Side-chain changes in a nanobody against a Salmonella Sel1 repeat protein

The target is a Sel1 repeat-containing family protein from Salmonella enterica I.

Target sequence: MNHSITSHPCDNVSLAQLTELAQSGNSEAQYILGRLYNDERIDGSEEDKLSFYWLQQAAEQGHCEAQYWLGLRYKDTPTGHER

Starting nanobody, numbered sequentially along the chain: QVQLVESGGGLVQAGGSLRLSCAVSGRTDSIRAVGWFRQAPGKEREFVATIHRSPGVSLYADSVKGRFTISRDTAKNMVFLQMNSLKIEDTALYYCAVKLRGGRLDVESESEYNYWGQGTQVTVSS

Backbone model:
């Protein structure tokens, strides 16, 4: 699945604007922000928690790529069907 | 163990364009983002733009949105900053910088960047 930034409504934004879009419910912004935190995360860190949170928000709105990335997080922790 | 070499700076009239290049070499497997910062005379160094490795998104300071575009050529380990509609206030020494894996997602903070180039001067005249 390709994630071209030139075709996203989140193109040419600041990190603050991306965060505001995510907070307002934009699922693509939530996915992108969650992926950015996922790249920086260390187990147990704030970035780890924020990655999970934002990916979960996007996934709950049906964002397919967020669902995939969130699924990778659940592979080693079979805690049931939390979303 | 990352080396950065900027090029492409120069003198340009207001309204004009320049393209800066950053050649990245050394151990590149841990690079998570490449950014551009600038420092005008008498001012603190400020964030301009960054391009993240994965996901491959670009983020910009408010002062340059819509005018500057950061891009990369991963095969050549090159990062570019295309600067259009240049203004006198864009005059500065422009630095390329590399953020390694780890740290915090505060890509606008220079303290998150581990390796820096020497800078290339951009001078915008009226």
């Amino acid at each position: 699945m390709n994630h071209s930034i030139t075709s996203h409504p989140c193109d040419n934004v600041s990190l603050a604007q991306l965060t505001e879009l995510a907070q307002s419910g934009n699922s693509e912004a939530q996915y992108i922000l969650g992926r950015l935190y996922n790249d920086e995360r260390i187990d147990g860190s704030e970035e780890d928690k924020l990655s999970f949170y934002w990916l979960q928000q996007a996934a709950e709105q049906g964002h397919c790529e967020a669902q995939y990335w969130l699924g990778l997080r659940y592979k080693d922790t079979p805690t049931g069907h939390e979303r | 163990q990352v080396q950065l070499v900027e090029s492409g700076g120069g003198l340009v009239q207001a309204g004009g364009s320049l393209r800066l290049s950053c050649a990245v070499s050394g151990r590149t497997d841990s690079i998570r983002a490449v950014g551009w910062f600038r420092q005008a005379p008498g001012k603190e160094r400020e964030f301009v733009a960054t391009i993240h490795r994965s996901p491959g998104v670009s983020l910009y300071a408010d002062s340059v949105k819509g005018r500057f575009t950061i891009s990369r050529d991963t095969a050549k380990n090159m990062v570019f900053l295309q600067m259009n509609s240049l203004k006198i206030e864009d005059t500065a020494l422009y630095y390329c910088a590399v953020k390694l894996r780890g740290g915090r997602l505060d890509v606008e903070s220079e303290s998150e960047y581990n390796y820096w180039g020497q800078g290339t001067q951009v001078t915008v005249s009226s």

All structures and binding effects here are computed predictions that experiments would have to confirm.

Assuming the binder acquires G103H in CDR3, the complex is predicted to be about as stable as before. Neither version settles into a reliable pose, so contacts cannot explain the result. The starting design remains the reference, the best design so far.

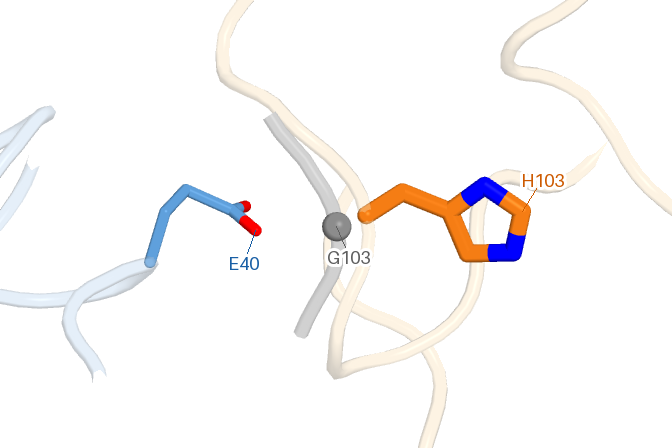
G103H near target E40, with the old side chain in gray, the new one in orange and the target in blue. Only one of the repeated predictions is pictured each time, with dashes for its possible hydrogen bonds; some don't hold up in repeat predictions, and the text doesn't count them.

The mutant with H52L in CDR2 is a weaker predicted binder than the reference. Leucine removes a polar ring, but with no dependable pose on either side, the cause is unclear. The change is dropped.

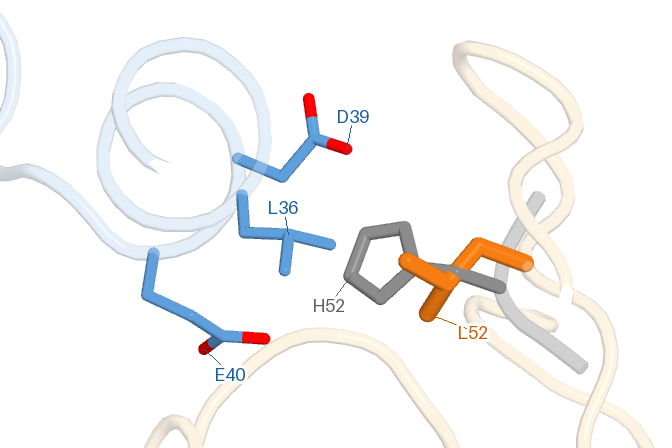
H52L with target L36, D39 and E40.

The CDR1 change R32K is predicted to stabilize binding. A defined pose now emerges, in which binder K32 rests against target D39 and hydrogen-bonds to its backbone. Lysine keeps the positive charge, and its slimmer tip may fit this acidic loop better than arginine's. This mutant becomes the reference.

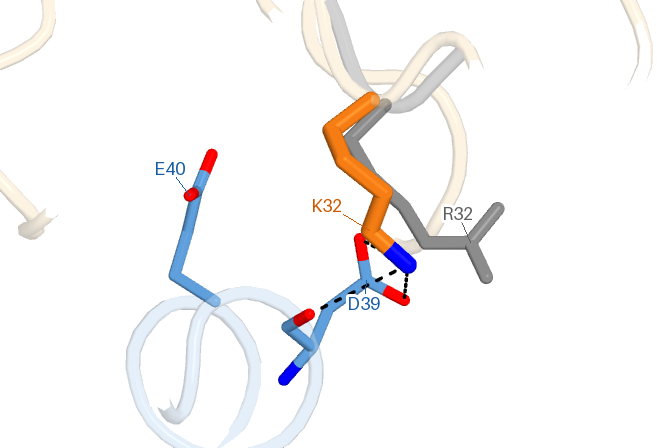
R32K with target D39 and E40.

Under S54T/L59M/R101H, the predicted affinity moves downward. In the reference, binder S54 hydrogen-bonds to target R35, binder L59 lies against target V13 and L15, and binder R101 grazes target D39. The mutant has no reliable pose, and the loss cannot be assigned to one change. None is kept.

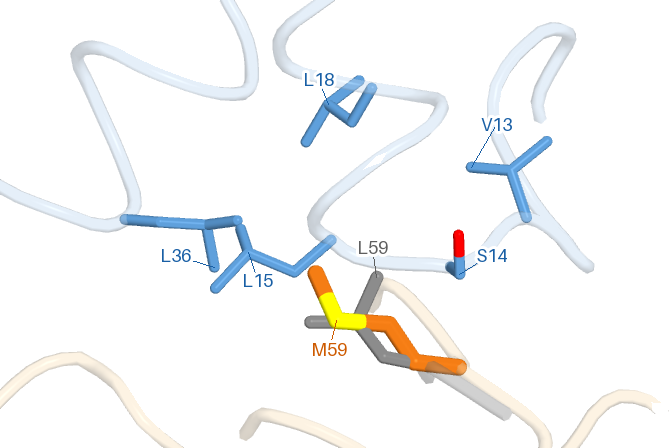
L59M with target V13, S14, L15, L18 and L36.

If S54P/R101T/R104S is introduced, binding is expected to weaken sharply. The pose again becomes uncertain. Proline cannot reproduce the serine's hydrogen bond to target R35, and the binder loses positive charges that sat loosely by target D39, E40 and E47. Either could contribute, and the set is discarded.

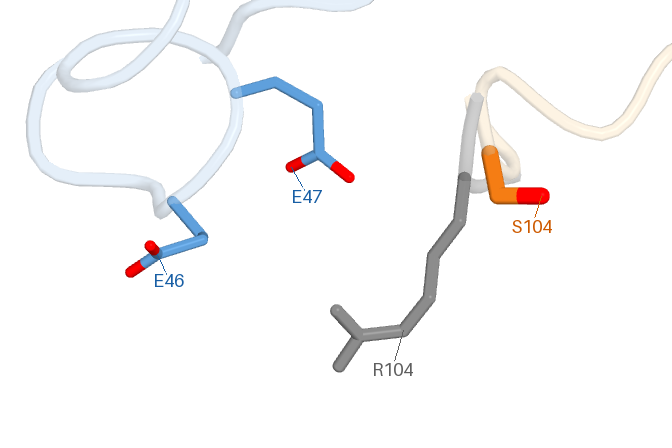
R104S with target E46 and E47.

Under V57Y in CDR2, the modelled interface becomes neither stronger nor weaker. Valine touches target I32, while tyrosine also reaches C10, L18 and L36 and hydrogen-bonds to the C10 backbone. Binder H52 meanwhile stops packing against target D39. The extra contacts bring no net gain, and the reference stands.

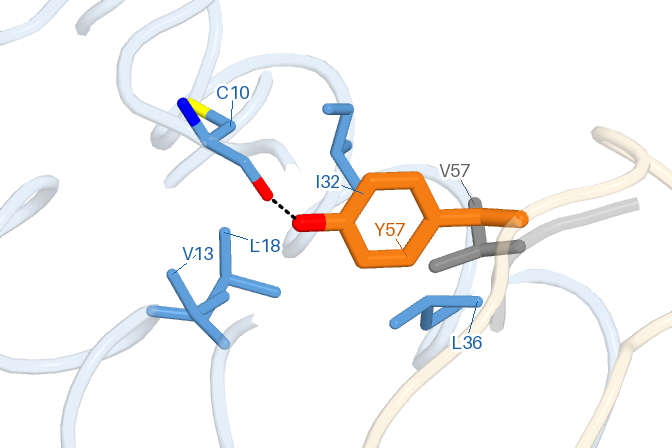
V57Y with target C10, V13, L18, I32 and L36.

Assuming the binder acquires H52F, the complex is predicted to be far more stable. Histidine contacts target L36 and D39 and hydrogen-bonds to D39 and E40, whereas phenylalanine keeps only the L36 contact. Binder K32 shifts its hydrogen bond from the target's D39 backbone to that of L36. Binder R101 settles against target D39 and takes over from binder K99 in a salt bridge with target E40.

A nonpolar ring may suit target L36 while letting the neighboring charges rearrange. Hydrophobicity alone seems insufficient, since leucine fared poorly here, albeit in the starting design. H52F joins the reference.

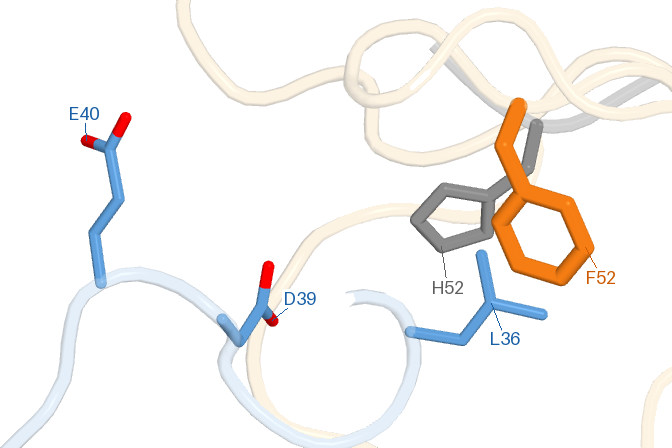
H52F with target L36, D39 and E40.

The mutant with V57Y on this new background is comparable to the reference in predicted binding. Tyrosine again extends from target I32 to C10, L18 and L36, with the same backbone hydrogen bond. The cost of partly burying its hydroxyl may offset the added packing. Valine stays.

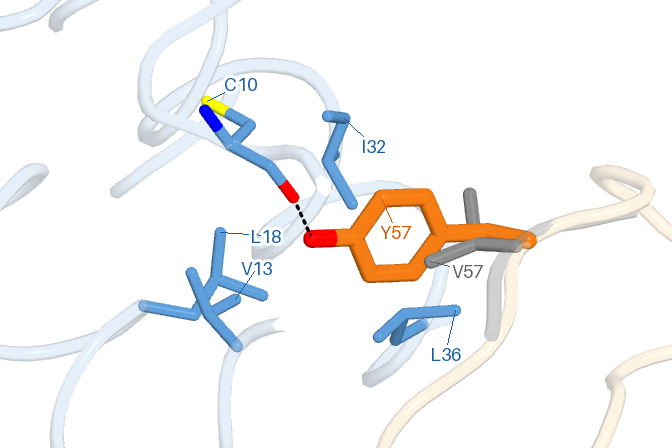
V57Y with target C10, V13, L18, I32 and L36.

The CDR3 change L105K is predicted to destabilize binding severely. Leucine nestles against target L15, L36 and Y37, and with lysine the pose is no longer dependable. Placing a charge on this hydrophobic patch is probably costly, so leucine is retained.

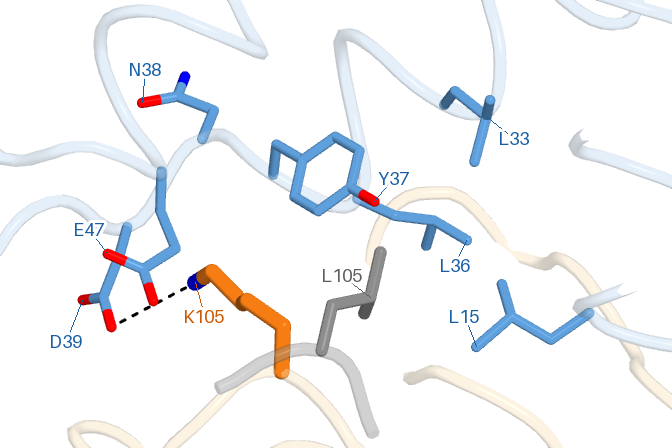
L105K with target L15, L33, L36, Y37, N38, D39 and E47.

Under R101E, the predicted affinity hardly moves. Arginine lies against target D39 and pairs with E40, while glutamate sits near the like charge of D39 and leans on target R41. Binder K32 loses its salt bridge to target D39 but gains a hydrogen bond to the target's N38 backbone. This loop carries both charges, which may let it accommodate the reversal. The reference is unchanged.

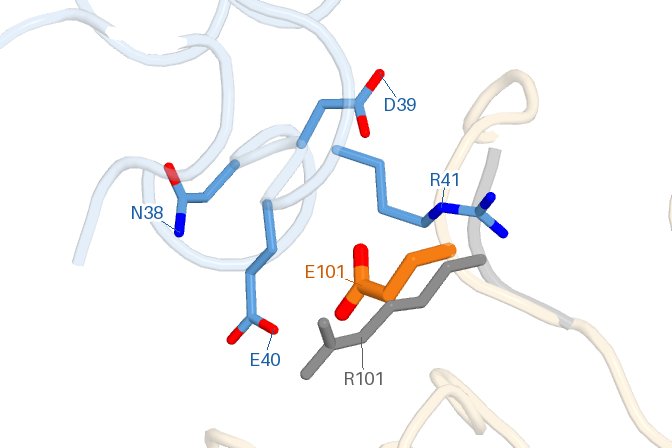
R101E with target N38, D39, E40 and R41.

If S30N/G56E/V57Y is introduced, binding is expected to improve. Binder Y57 extends beyond valine's contact with target I32 to L18 and L36 and hydrogen-bonds to the C10 backbone. Binder positions 30 in CDR1 and 56 in CDR2 make no lasting target contact before or after. Since V57Y alone was neutral, the gain seems to need at least one of the other changes, for reasons the contacts do not reveal. All three enter the reference.

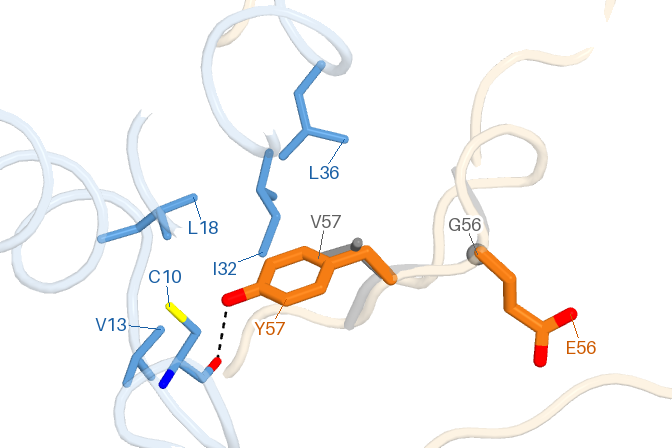
V57Y and G56E with target C10, V13, L18, I32 and L36.

Under P55L in CDR2, the modelled interface becomes weaker. Leucine keeps proline's contacts with target R35 and L36 and adds I32. However, binder S54 loses its hydrogen bond to target R35, and binder R104 stops packing against target E47. Proline's rigidity may hold the loop in a useful shape, and it stays.

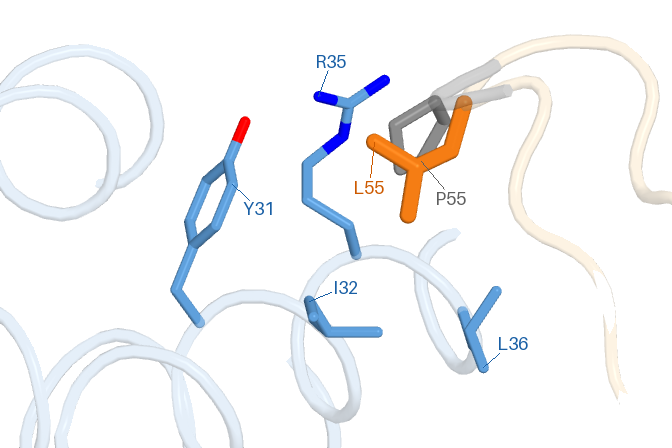
P55L with target Y31, I32, R35 and L36.

Assuming the binder acquires Y57F, the complex is predicted to be more stable. The ring gives up the hydrogen bond to target C10 and the contact with L36, and now lies against C10, L18 and I32. Binder R101 also eases off target D39. This largely nonpolar site appears to prefer a ring without a hydroxyl, and the mutant becomes the reference.

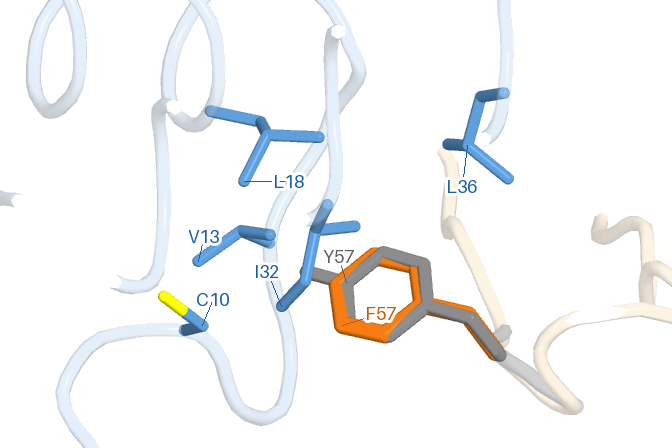
Y57F with target C10, V13, L18, I32 and L36.

The mutant with F57Y/R101N/G103D is a much weaker predicted binder than the reference. Tyrosine restores the hydrogen bond to target C10, but asparagine forfeits the salt bridge to target E40, and aspartate brings a negative charge near target D39 and E47. Binder K32 loses its pairing with target D39, and binder L105 its contact with target L15. Tyrosine is already the less favored ring, while the shares of the other changes are unresolved. The set is rejected.

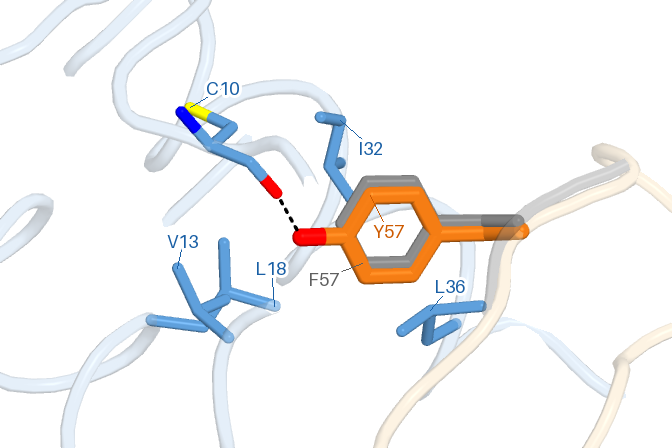
F57Y with target C10, V13, L18, I32 and L36.

The change L105I is predicted to destabilize binding. Leucine contacts target L15, L36 and Y37, and its backbone hydrogen-bonds to target E47. Isoleucine keeps only Y37, and the salt bridge from binder K32 to target D39 also goes. The two side chains are equal in size, so the earlier branch point of isoleucine is the likely problem. Leucine remains.

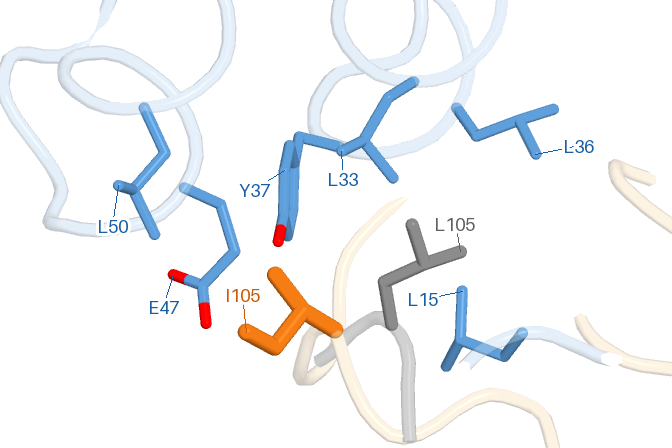
L105I with target L15, L33, L36, Y37, E47 and L50.

Under F57L/R101Y/G102M, the predicted affinity moves steeply downward. Binder L57 touches target I32 and L36 but no longer packs against C10 or L18. In CDR3, the salt bridge from position 101 to target E40 and the backbone hydrogen bond from position 102 to target D39 both disappear. Binder K32 also disengages from target D39. The damage may be spread across these sites, and none of the changes is kept.

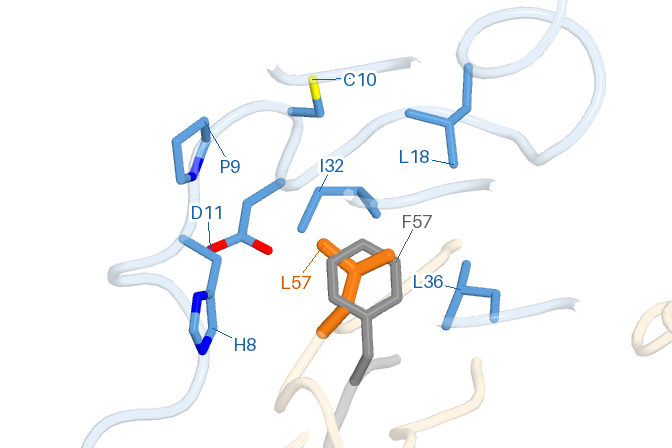
F57L with target H8, P9, C10, D11, L18, I32 and L36.

If S58T/R101L/E108L is introduced, binding is expected to weaken greatly. Binder position 58 only brushes target V13 either way, and position 108 loses a faint contact with target S14. Binder L101 cannot pair with target E40 and leaves a nonpolar group beside acidic residues. That is a plausible cost, but it is not tested alone. The reference stands.

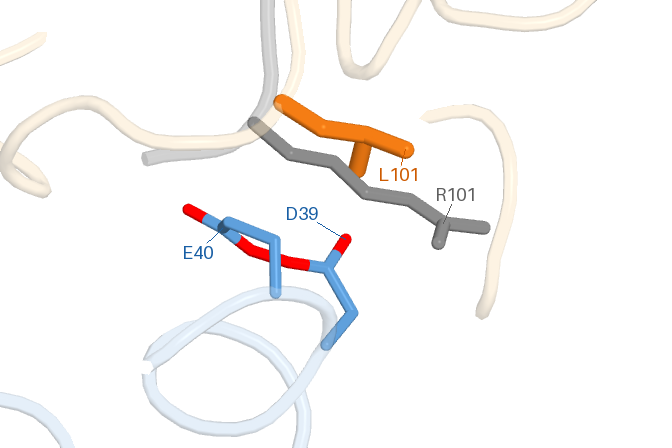
R101L with target D39 and E40.

Under L59D/R101S/G102L, the modelled interface becomes much weaker. Aspartate trades leucine's packing against target V13 and L15 for a hydrogen bond to the L15 backbone, and binder Y60 loses its backbone pairing with target V13. Serine gives up the salt bridge to target E40, while binder L102 meets target R41 instead of bonding to D39. Charge on a nonpolar patch and a disturbed CDR3 could both matter. The set is dropped.

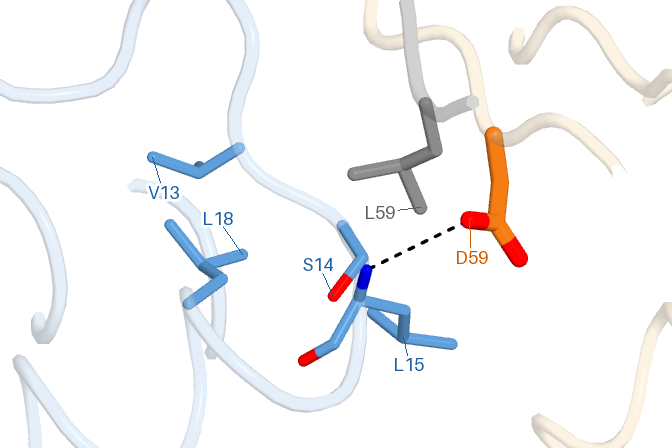
L59D with target V13, S14, L15 and L18.

Assuming the binder acquires F57L alone, the complex is predicted to be far less stable. Leucine only skims target C10, L18 and I32, where the ring sat snugly. The backbone hydrogen bonds from binder Y60 to target V13 and from binder G102 to target D39 also vanish. The ring's breadth may help seat the whole binder, so phenylalanine stays.

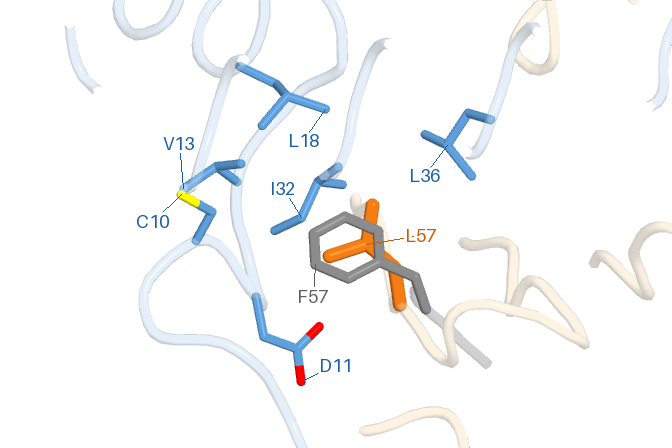
F57L with target C10, D11, V13, L18, I32 and L36.

The best design carries S30N/R32K/H52F/G56E/V57F. It has a well-defined modelled interface and is predicted to bind far better than the start.

Final sequence: QVQLVESGGGLVQAGGSLRLSCAVSGRTDNIKAVGWFRQAPGKEREFVATIFRSPEFSLYADSVKGRFTISRDTAKNMVFLQMNSLKIEDTALYYCAVKLRGGRLDVESESEYNYWGQGTQVTVSS

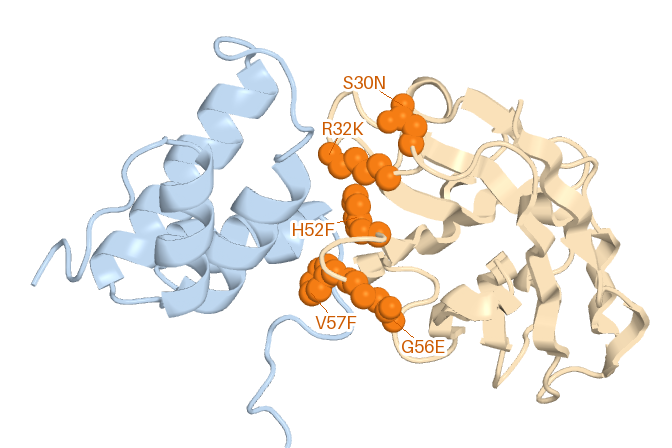
The whole final complex, with the target in pale blue, the binder in pale orange and the side chains that differ from the start as orange spheres.

The predictions favor closely fitting nonpolar side chains over the target's hydrophobic surface. These are binder F52 on target L36, binder F57 on target C10, L18 and I32, and binder L105 on target L15, L36 and Y37. Binder L59 covers target V13 and L15, although it is never changed alone. Binder P55 and S54 hold target R35, and framework residues Y60 and K65 meet target V13 and Q17.

At the target's acidic loop, the predictions favor binder K32 paired with target D39. Binder R101 pairs with target E40 and tolerates glutamate, while binder G102 offers its backbone to target D39. Every combination that puts an uncharged residue at binder position 101 fares worse, though none isolates that change. The predictions argue against leucine at binder positions 52, 55 and 57, against lysine or isoleucine at 105, and against adding a hydrogen bond at the expense of nonpolar fit.